# Mutating a minibinder against a nuclear transport factor 2 family protein

The target is a nuclear transport factor 2 family protein from Aurantimicrobium.

Target sequence: MTDAGIQTLLDDYFELMHSQDMSLFDKVFHKDSNLYSSENDEIVIRPRDFYREQMEARTSPQDLGNVRRDKVLLVDQISPEVALAKVQLEMFGGVMQDYLSLLRVDGSWFVISKLYKQVGKSE

Starting binder: GEEPILWEDLSEEEQEEIVRKAREVLEESDSVPLYEIIATVEGLKEGRVDLEVFYNFALFYYRKILRGSEAMRELAEFAEEVLERLRRRQ

Predicted starting complex, target first:
């Protein structure tokens, strides 16, 4: 049974990723959040504001006509204020899986950390 | 001073070259970061970002994501050359 606030956050996350409705960005990503990936055996960090600028710059997956397919694979809530979500979505021709670390702060859930990997290609 | 350099400030030849170089990046590899670059070129064309911001994104992809990509290096370097040329005219 998934916390309703977590469900709302993940719905907003998927909408943000697909449509790039940037009014959702600050609702989804906490001001202190980062995105992390491992590239060429080195850590790559995208601070929240850099990622916002990247999203504002690019044409959205929706406007490019990408298929929208997203789903939640796992939600693991260990306390009223701490959870992890594993999700899958498609964008820019790829299938992405994300580990989203979630915190509830001032009554709202936010993504505080996003680890991600392209795991396939869209069909 | 430091006026944004927009897509329409570029010559037609420079505009065409940015598009061509971005597509060459896609031809080297087929991954989400490369399609993000194409989508960002569209952002530059539509005025969502200026050339300096675009250059910074191209440089990020070249240095952090696509090390060894000659096409990505050439795109970033070309954006830098155009940016420097237009800044000198301001």
């Amino acid at each position: 049974m998934t916390d309703a606030g977590i469900q709302t956050l993940l719905d907003d996350y998927f909408e943000l990723m697909h449509s790039q409705d940037m009014s959702l960005f600050d609702k989804v990503f906490h001001k202190d959040s980062n995105l992390y990936s491992s590239e060429n055996d080195e850590i790559v960090i995208r601070p929240r504001d850099f990622y916002r600028e990247q999203m504002e710059a690019r044409t959205s997956p929706q406007d490019l006509g990408n298929v929208r397919r997203d789903k939640v694979l796992l939600v693991d809530q260990i306390s009223p204020e701490v959870a992890l979500a594993k999700v899958q979505l498609e964008m820019f021709g790829g299938v992405m899986q994300d580990y989203l670390s979630l915190l509830r702060v001032d009554g709202s859930w936010f993504v505080i950390s996003k680890l991600y990997k392209q795991v396939g290609k869209s069909e | 001073g430091e006026e944004p350099i927009l897509w329409e400030d570029l010559s037609e030849e420079e505009q065409e070259e940015i598009v061509r170089k971005a597509r060459e990046v896609l031809e080297e590899s087929d991954s989400v970061p490369l399609y993000e670059i194409i989508a960002t070129v569209e952002g530059l064309k539509e005025g969502r970002v200026d050339l300096e911001v675009f250059y910074n994104f191209a440089l990020f992809y070249y240095r952090k994501i696509l090390r060894g990509s000659e096409a990505m290096r050439e795109l970033a370097e070309f954006a830098e050359e155009v940016l420097e040329r237009l800044r000198r005219r301001q």

Every structure and binding outcome here is a prediction drawn from a modeled interface, not a measurement.

## The binding faces of helices 2 and 3

Design 1 changes F to Y at position 57 and F to Q at position 60, in binder helix 3. F57 rests against target F50, E53, Q54 and A57, and F60 against target V44, R46 and F50. Predicted binding under these mutations is impaired. Y57 loses target A57 and Q60 has no stable partner, suggesting a cost from lost packing, although the two effects cannot be separated.

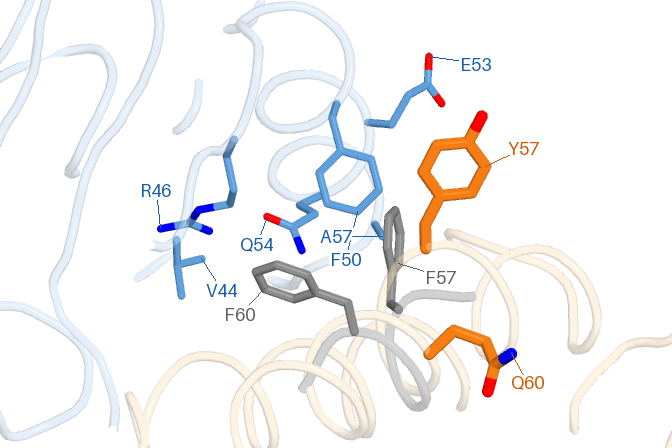
Binder F57 to Y and F60 to Q near target V44, R46, F50 and Q54, with old side chains gray, new ones orange and target residues blue. Only one of the repeated predictions is pictured each time, with dashes for its possible hydrogen bonds; the text goes by what most predictions agree on, which may be fewer bonds.

Design 2 changes E to T at position 42 in helix 2, where the binder's glutamate grazes target T59. With threonine installed, the binder is predicted to be far inferior. No reliable bound arrangement emerges, which so slight a contact does not explain.

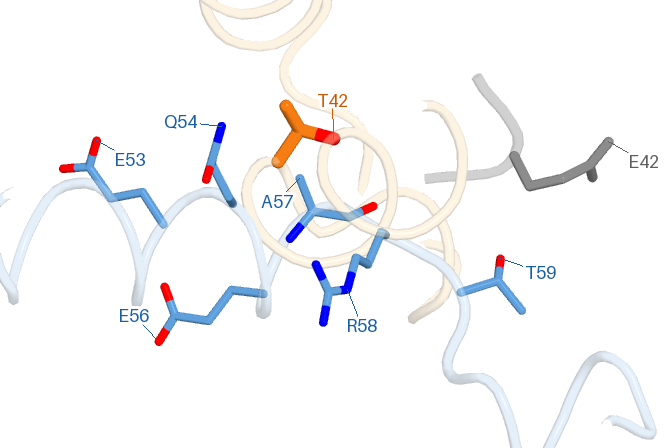
Binder E42 to T, overlaid on the earlier pose near target A57, R58 and T59.

Design 3 changes G to K at position 43, a helix 2 site that brushes target A57 and T59. The mutation is expected to weaken binding. K43 lies against target A57 and R58, while binder R48 loses its hydrogen bonds to target A57 and T59. The added bulk may crowd a close approach.

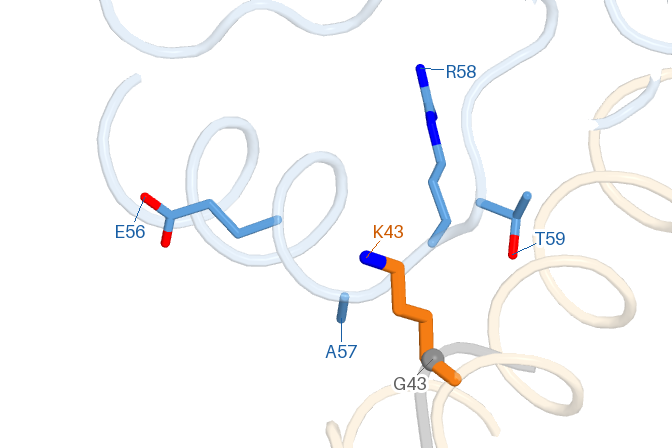
Binder G43 to K beside target A57, R58 and T59.

Design 4 changes F to Q at position 57 and Y to T at position 61. F57 covers target F50, E53, Q54 and A57, while Y61 skims target R46 and Q54. Modeled binding is impaired. Q57 retains only target Q54, and T61 makes no lasting contact. Smaller polar groups probably cover this surface less well than rings.

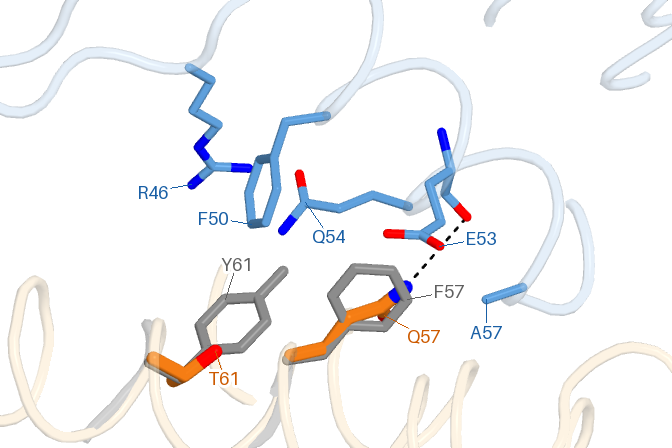
Binder F57 to Q and Y61 to T near target R46, F50 and Q54.

Design 5 changes K to R at position 64, where helix 3 meets target V44. With arginine installed, the binder is predicted to be about equivalent. R64 keeps the contact, plausibly because both residues have long hydrocarbon stems. The starting binder remains the running best.

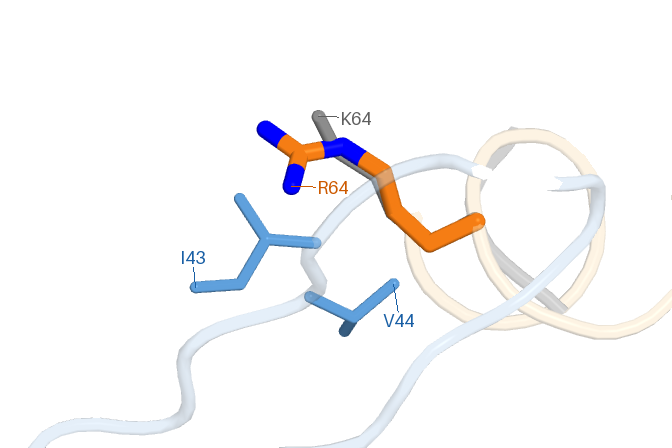
Binder K64 to R beside target I43 and V44.

Design 6 changes A to Y at position 39 and V to F at position 49. In helix 2, A39 sits against target R58 and T59, sharing a backbone hydrogen bond with the latter; loop residue V49 touches target A57. The pair is expected to weaken binding greatly. Y39 keeps the bond and reaches target L64 and F92, F49 still meets target A57, and binder R48 loses its bond to target T59. Either ring may be too bulky to fit comfortably.

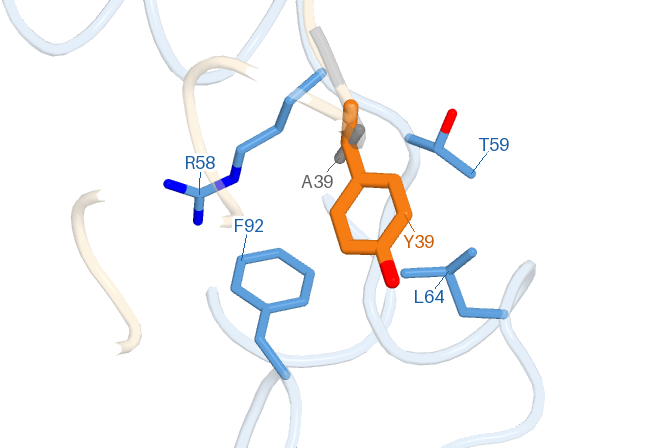
Binder A39 to Y among target R58, T59, L64 and F92.

Design 7 changes F to W at position 60, which lies against target V44, R46 and F50. Predicted binding is greatly improved. W60 keeps the same partners, and its broader ring probably covers them more fully. Binder E36 gains a salt bridge to target R46, and binder E46 a hydrogen bond to target T59. R48 loses its hydrogen bonds here too, so that loss alone is unlikely to explain the earlier setbacks. This design becomes the running best.

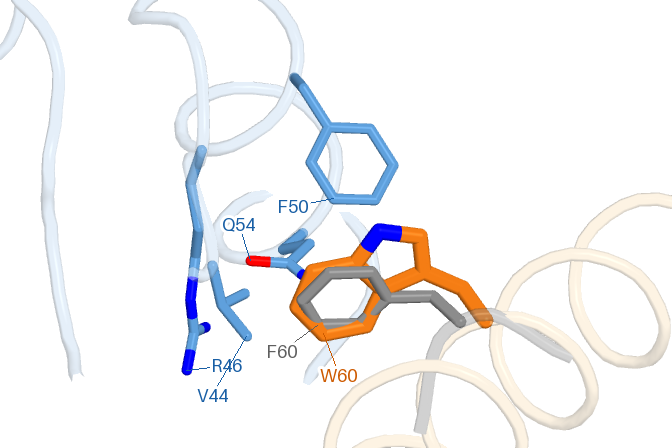
Binder F60 to W against target V44, R46 and F50.

Design 8 changes D to P at position 30, E to D at position 36 and E to T at position 42. Loop residue D30 forms a salt bridge with target K121. E36 pairs with target R46 and R58 and touches target F92, while binder E42 grazes target T59 and L64. With these installed, the binder is predicted to be inferior. T42 settles against target T59, but the salt bridges at 30 and 36 disappear, presumably because proline is uncharged and aspartate too short.

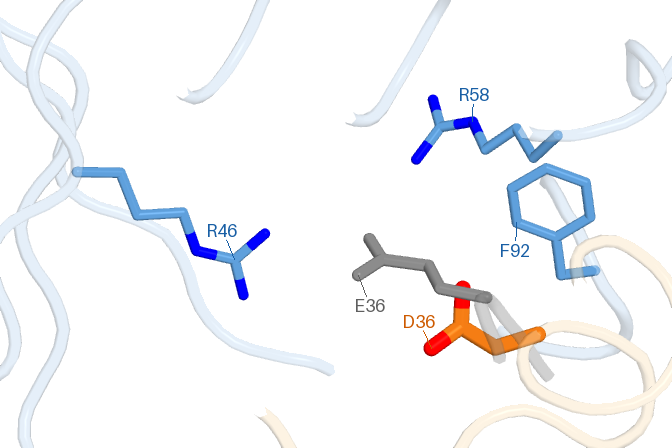
Binder E36 to D near target R46, R58 and F92.

Design 9 changes E to L at position 42 and W to Y at position 60. Binder E42 skims target T59 and L64; W60 spans target V44, R46 and F50. The mutations are expected to weaken binding sharply. L42 stays peripheral, Y60 holds only target F50, and binder K64 and I65 lose target V44 and E39, respectively. Helix 3 appears less well seated, though leucine may contribute to the result.

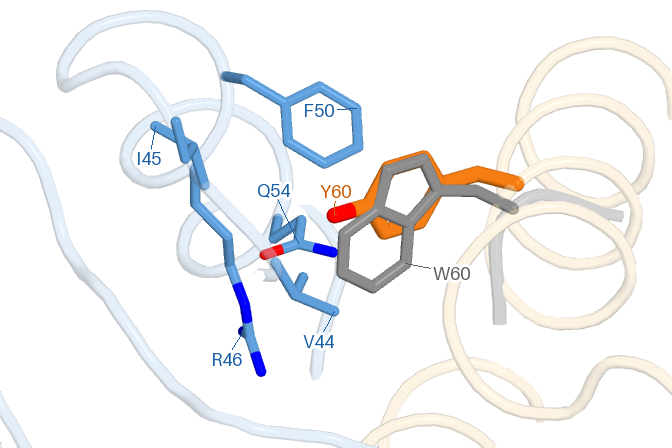
Binder W60 to Y near target V44, R46 and F50.

## Helix 2 and the interface loops

Design 10 changes E to Q at position 46 and V to S at position 49. Binder E46 hydrogen bonds to target T59, and V49 touches target A57. Computed binding is improved. Both contacts persist, and binder R48 gains a salt bridge to target D63. Removing a nearby negative charge or shrinking a loop residue might free R48 to make that pairing. Both mutations join W60 in the running best.

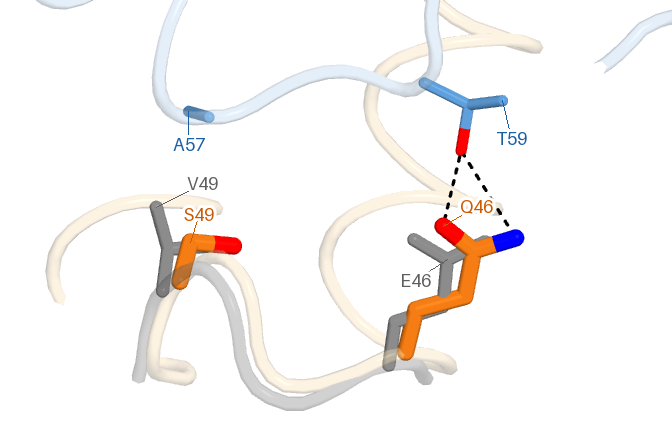
Binder E46 to Q and V49 to S beside target A57 and T59.

Design 11 changes A to L at position 39, E to D at position 42 and L to S at position 44. A39 contacts target R58 and F92 and bonds to the backbone of target T59. Binder E42 brushes target T59 and L64, and L44 brushes target A57. With all three installed, the binder is predicted to be far inferior, and it has no dependable placement. Crowding at 39 or a destabilized helix could be responsible.

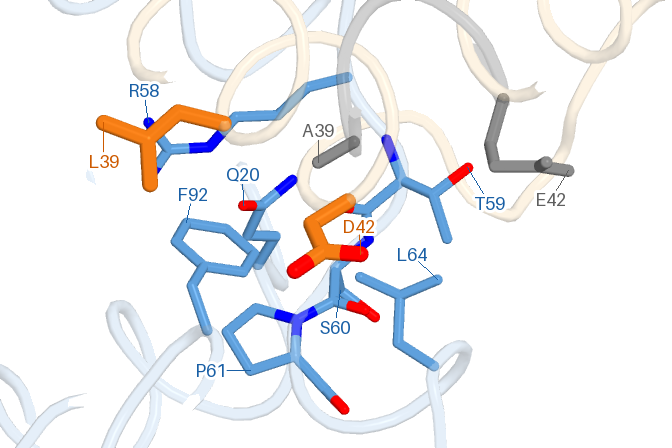
Binder A39 to L and E42 to D, overlaid on the earlier pose near target R58, T59, L64 and F92.

Design 12 changes S to H at position 31, E to A at position 36 and T to W at position 40. S31 grazes target Q118, E36 engages target R46, R58 and F92, and T40 skims target A57 and R58. The set is expected to weaken binding greatly. The modeled complex is uncertain, but alanine cannot form salt bridges, and tryptophan may not fit.

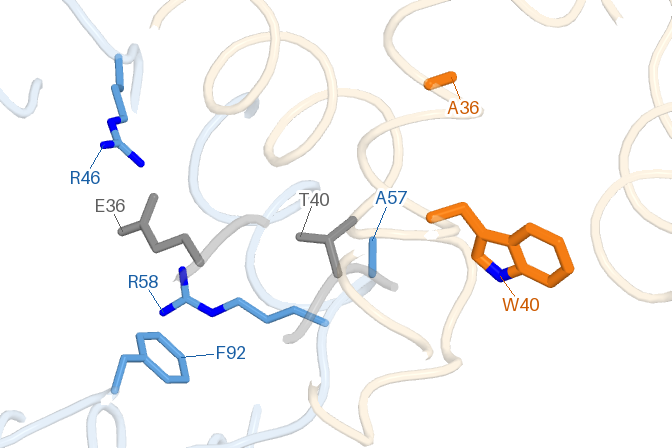
Binder E36 to A and T40 to W, overlaid on the earlier pose near target R46, A57, R58 and F92.

Design 13 changes R to K at position 48, whose arginine lies along target A57 and R58 and pairs with target D63. Predicted binding is essentially preserved. K48 lacks the salt bridge but touches target A57, R58 and T59, so packing may matter more here. The running best keeps arginine.

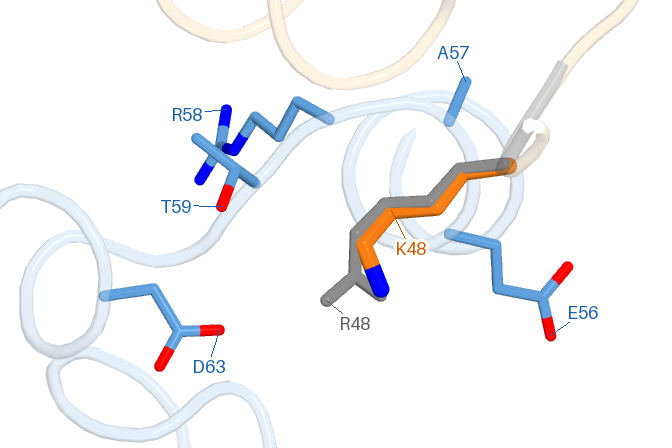
Binder R48 to K near target A57, R58, T59 and D63.

Design 14 changes G to W at position 43, Q to L at position 46 and R to H at position 48. G43 lightly touches target A57 through T59, Q46 bonds to target T59, and R48 engages target A57, R58 and D63. With these installed, the binder is predicted to be far inferior. No trustworthy complex results; bulk at 43 and lost polar contacts are both plausible causes.

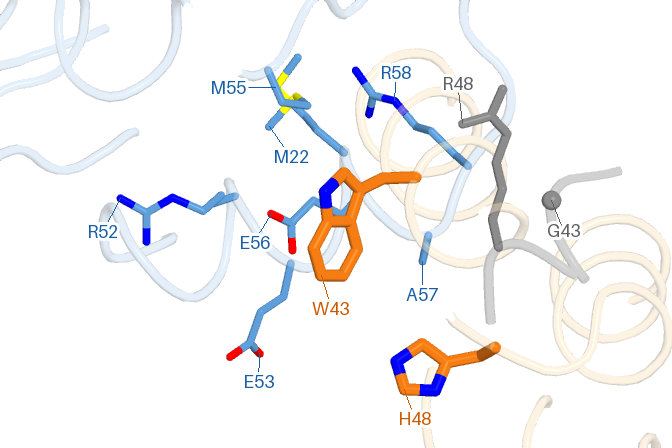
Binder R48 to H and G43 to W, overlaid on the earlier pose near target E56, A57 and R58.

## The interface rim and the helix 2 face

Design 15 changes L to Y at position 34, Q to E at position 46 and R to E at position 63. Only Q46 has a stable partner, target T59. Modeled binding is improved. The restored E46 keeps that hydrogen bond, Y34 and E63 make no lasting target contact, and binder E36 loses its bridge to target R46. These contacts do not explain the gain. All three mutations pass into the running best.

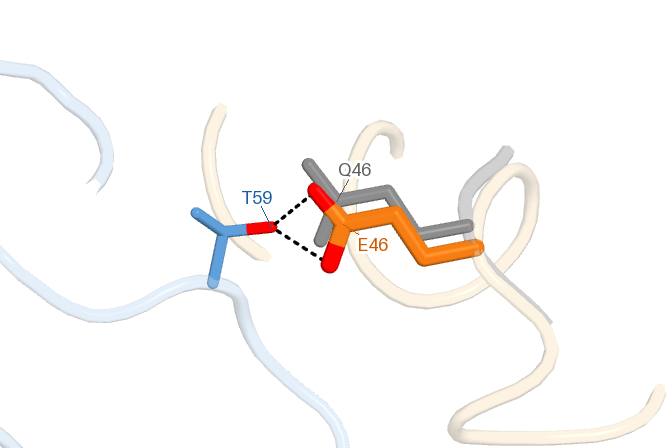
Binder Q46 to E beside target T59.

Design 16 changes D to Q at position 30, A to G at position 39 and R to S at position 67. D30 and R67 form salt bridges with target K121 and E42, respectively, and A39 meets target T59 and F92. The set is expected to weaken binding. Q30 only grazes target K121, G39 keeps just the backbone bond, and S67 hydrogen bonds to target N40. The lost charge pairs and packing probably outweigh that bond and a restored bridge from E36 to target R46.

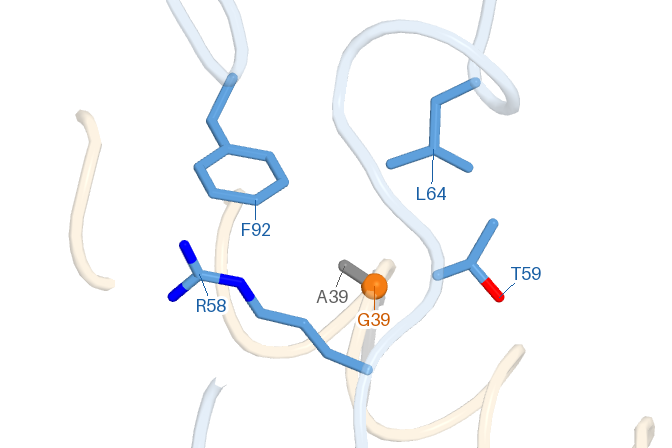
Binder A39 to G near target R58, T59, L64 and F92.

Design 17 changes Y to R at position 35, E to V at position 36 and E to K at position 42. Y35 and E36 rest on target F92, E36 also pairs with target R58, and binder E42 skims target T59 and L64. With these installed, the binder is predicted to be far inferior, and its placement is unresolved. Lost aromatic packing and added positive charge near target R58 may both contribute.

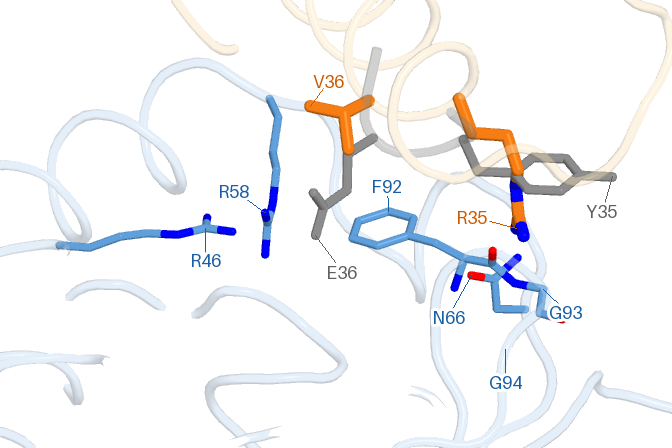
Binder E36 to V and Y35 to R, overlaid on the earlier pose near target R46, R58 and F92.

Design 18 changes R to K at position 48 in the updated running best, where arginine still engages target A57, R58 and D63. The mutation is expected to leave binding about as is. K48 keeps the packing without the salt bridge, again suggesting that this bridge adds little. Arginine stays.

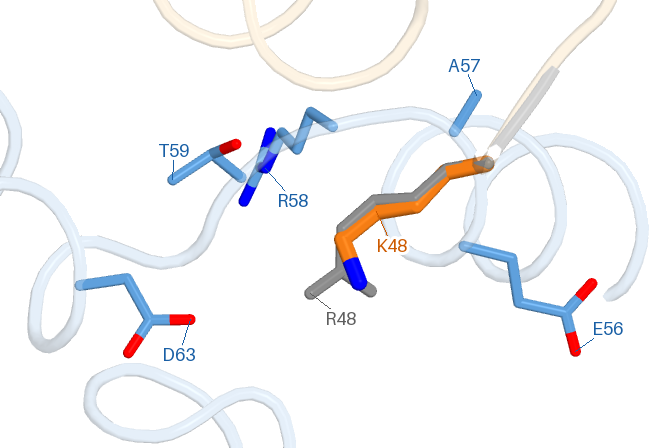
Binder R48 to K beside target A57, R58 and D63.

Design 19 changes T to Q at position 40, which lightly touches target A57 and R58. Predicted binding is impaired. Q40 presses against both and bonds to the backbone of target Q54, but binder F57 loses target F50, E53 and A57. The new bond seems to come at the expense of more valuable aromatic packing.

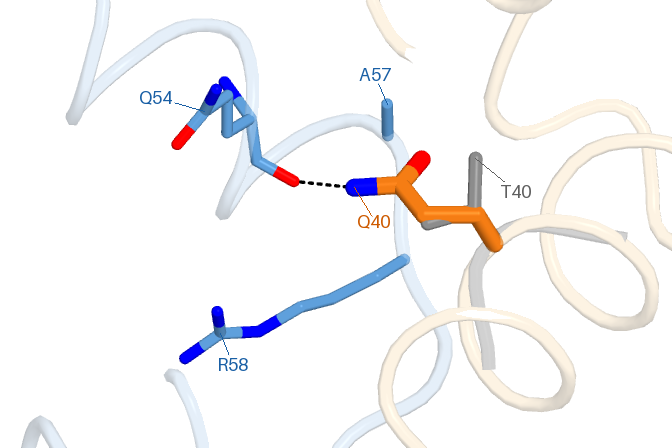
Binder T40 to Q near target Q54, A57 and R58.

## The whole interface

Design 15 is the best overall, with a confidently modeled interface and far better predicted binding than the starting binder. Its net mutations are L to Y at position 34, V to S at position 49, F to W at position 60 and R to E at position 63.

Final binder: GEEPILWEDLSEEEQEEIVRKAREVLEESDSVPYYEIIATVEGLKEGRSDLEVFYNFALWYYEKILRGSEAMRELAEFAEEVLERLRRRQ

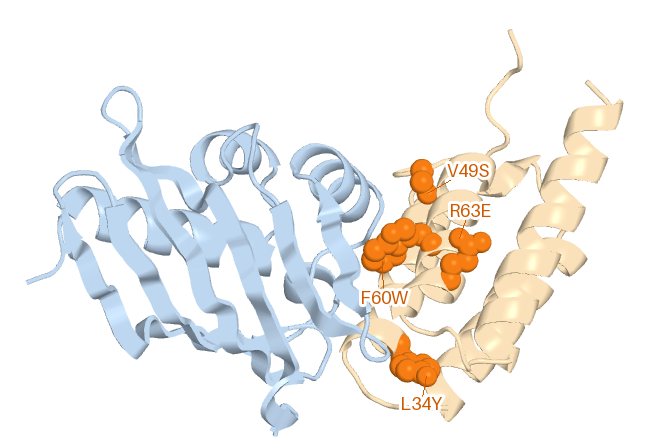
The final complex, with the target pale blue, the binder pale orange and side chains that differ from the start as orange spheres.

The predictions favor aromatic packing from helix 3: phenylalanine at 57 and, most clearly, tryptophan at 60 over target V44, R46 and F50. On helix 2, they favor keeping V32, Y35 and E36 around target F92, with glutamate long enough to reach target R58, and a small alanine at 39 where the backbones meet. The favored designs also retain a hydrogen bond from position 46 to target T59, and salt bridges from D30 and R67 to target K121 and E42. Either lysine or arginine serves at 48 and 64.

The predictions disfavor larger side chains at 39, 40 and 43, smaller or more polar ones at 57 and 60, and replacement of binder E36 or E42, although much of this evidence comes from combined mutations. Overall, they favor filling out existing contacts while leaving helix 2 room to lie close to the target.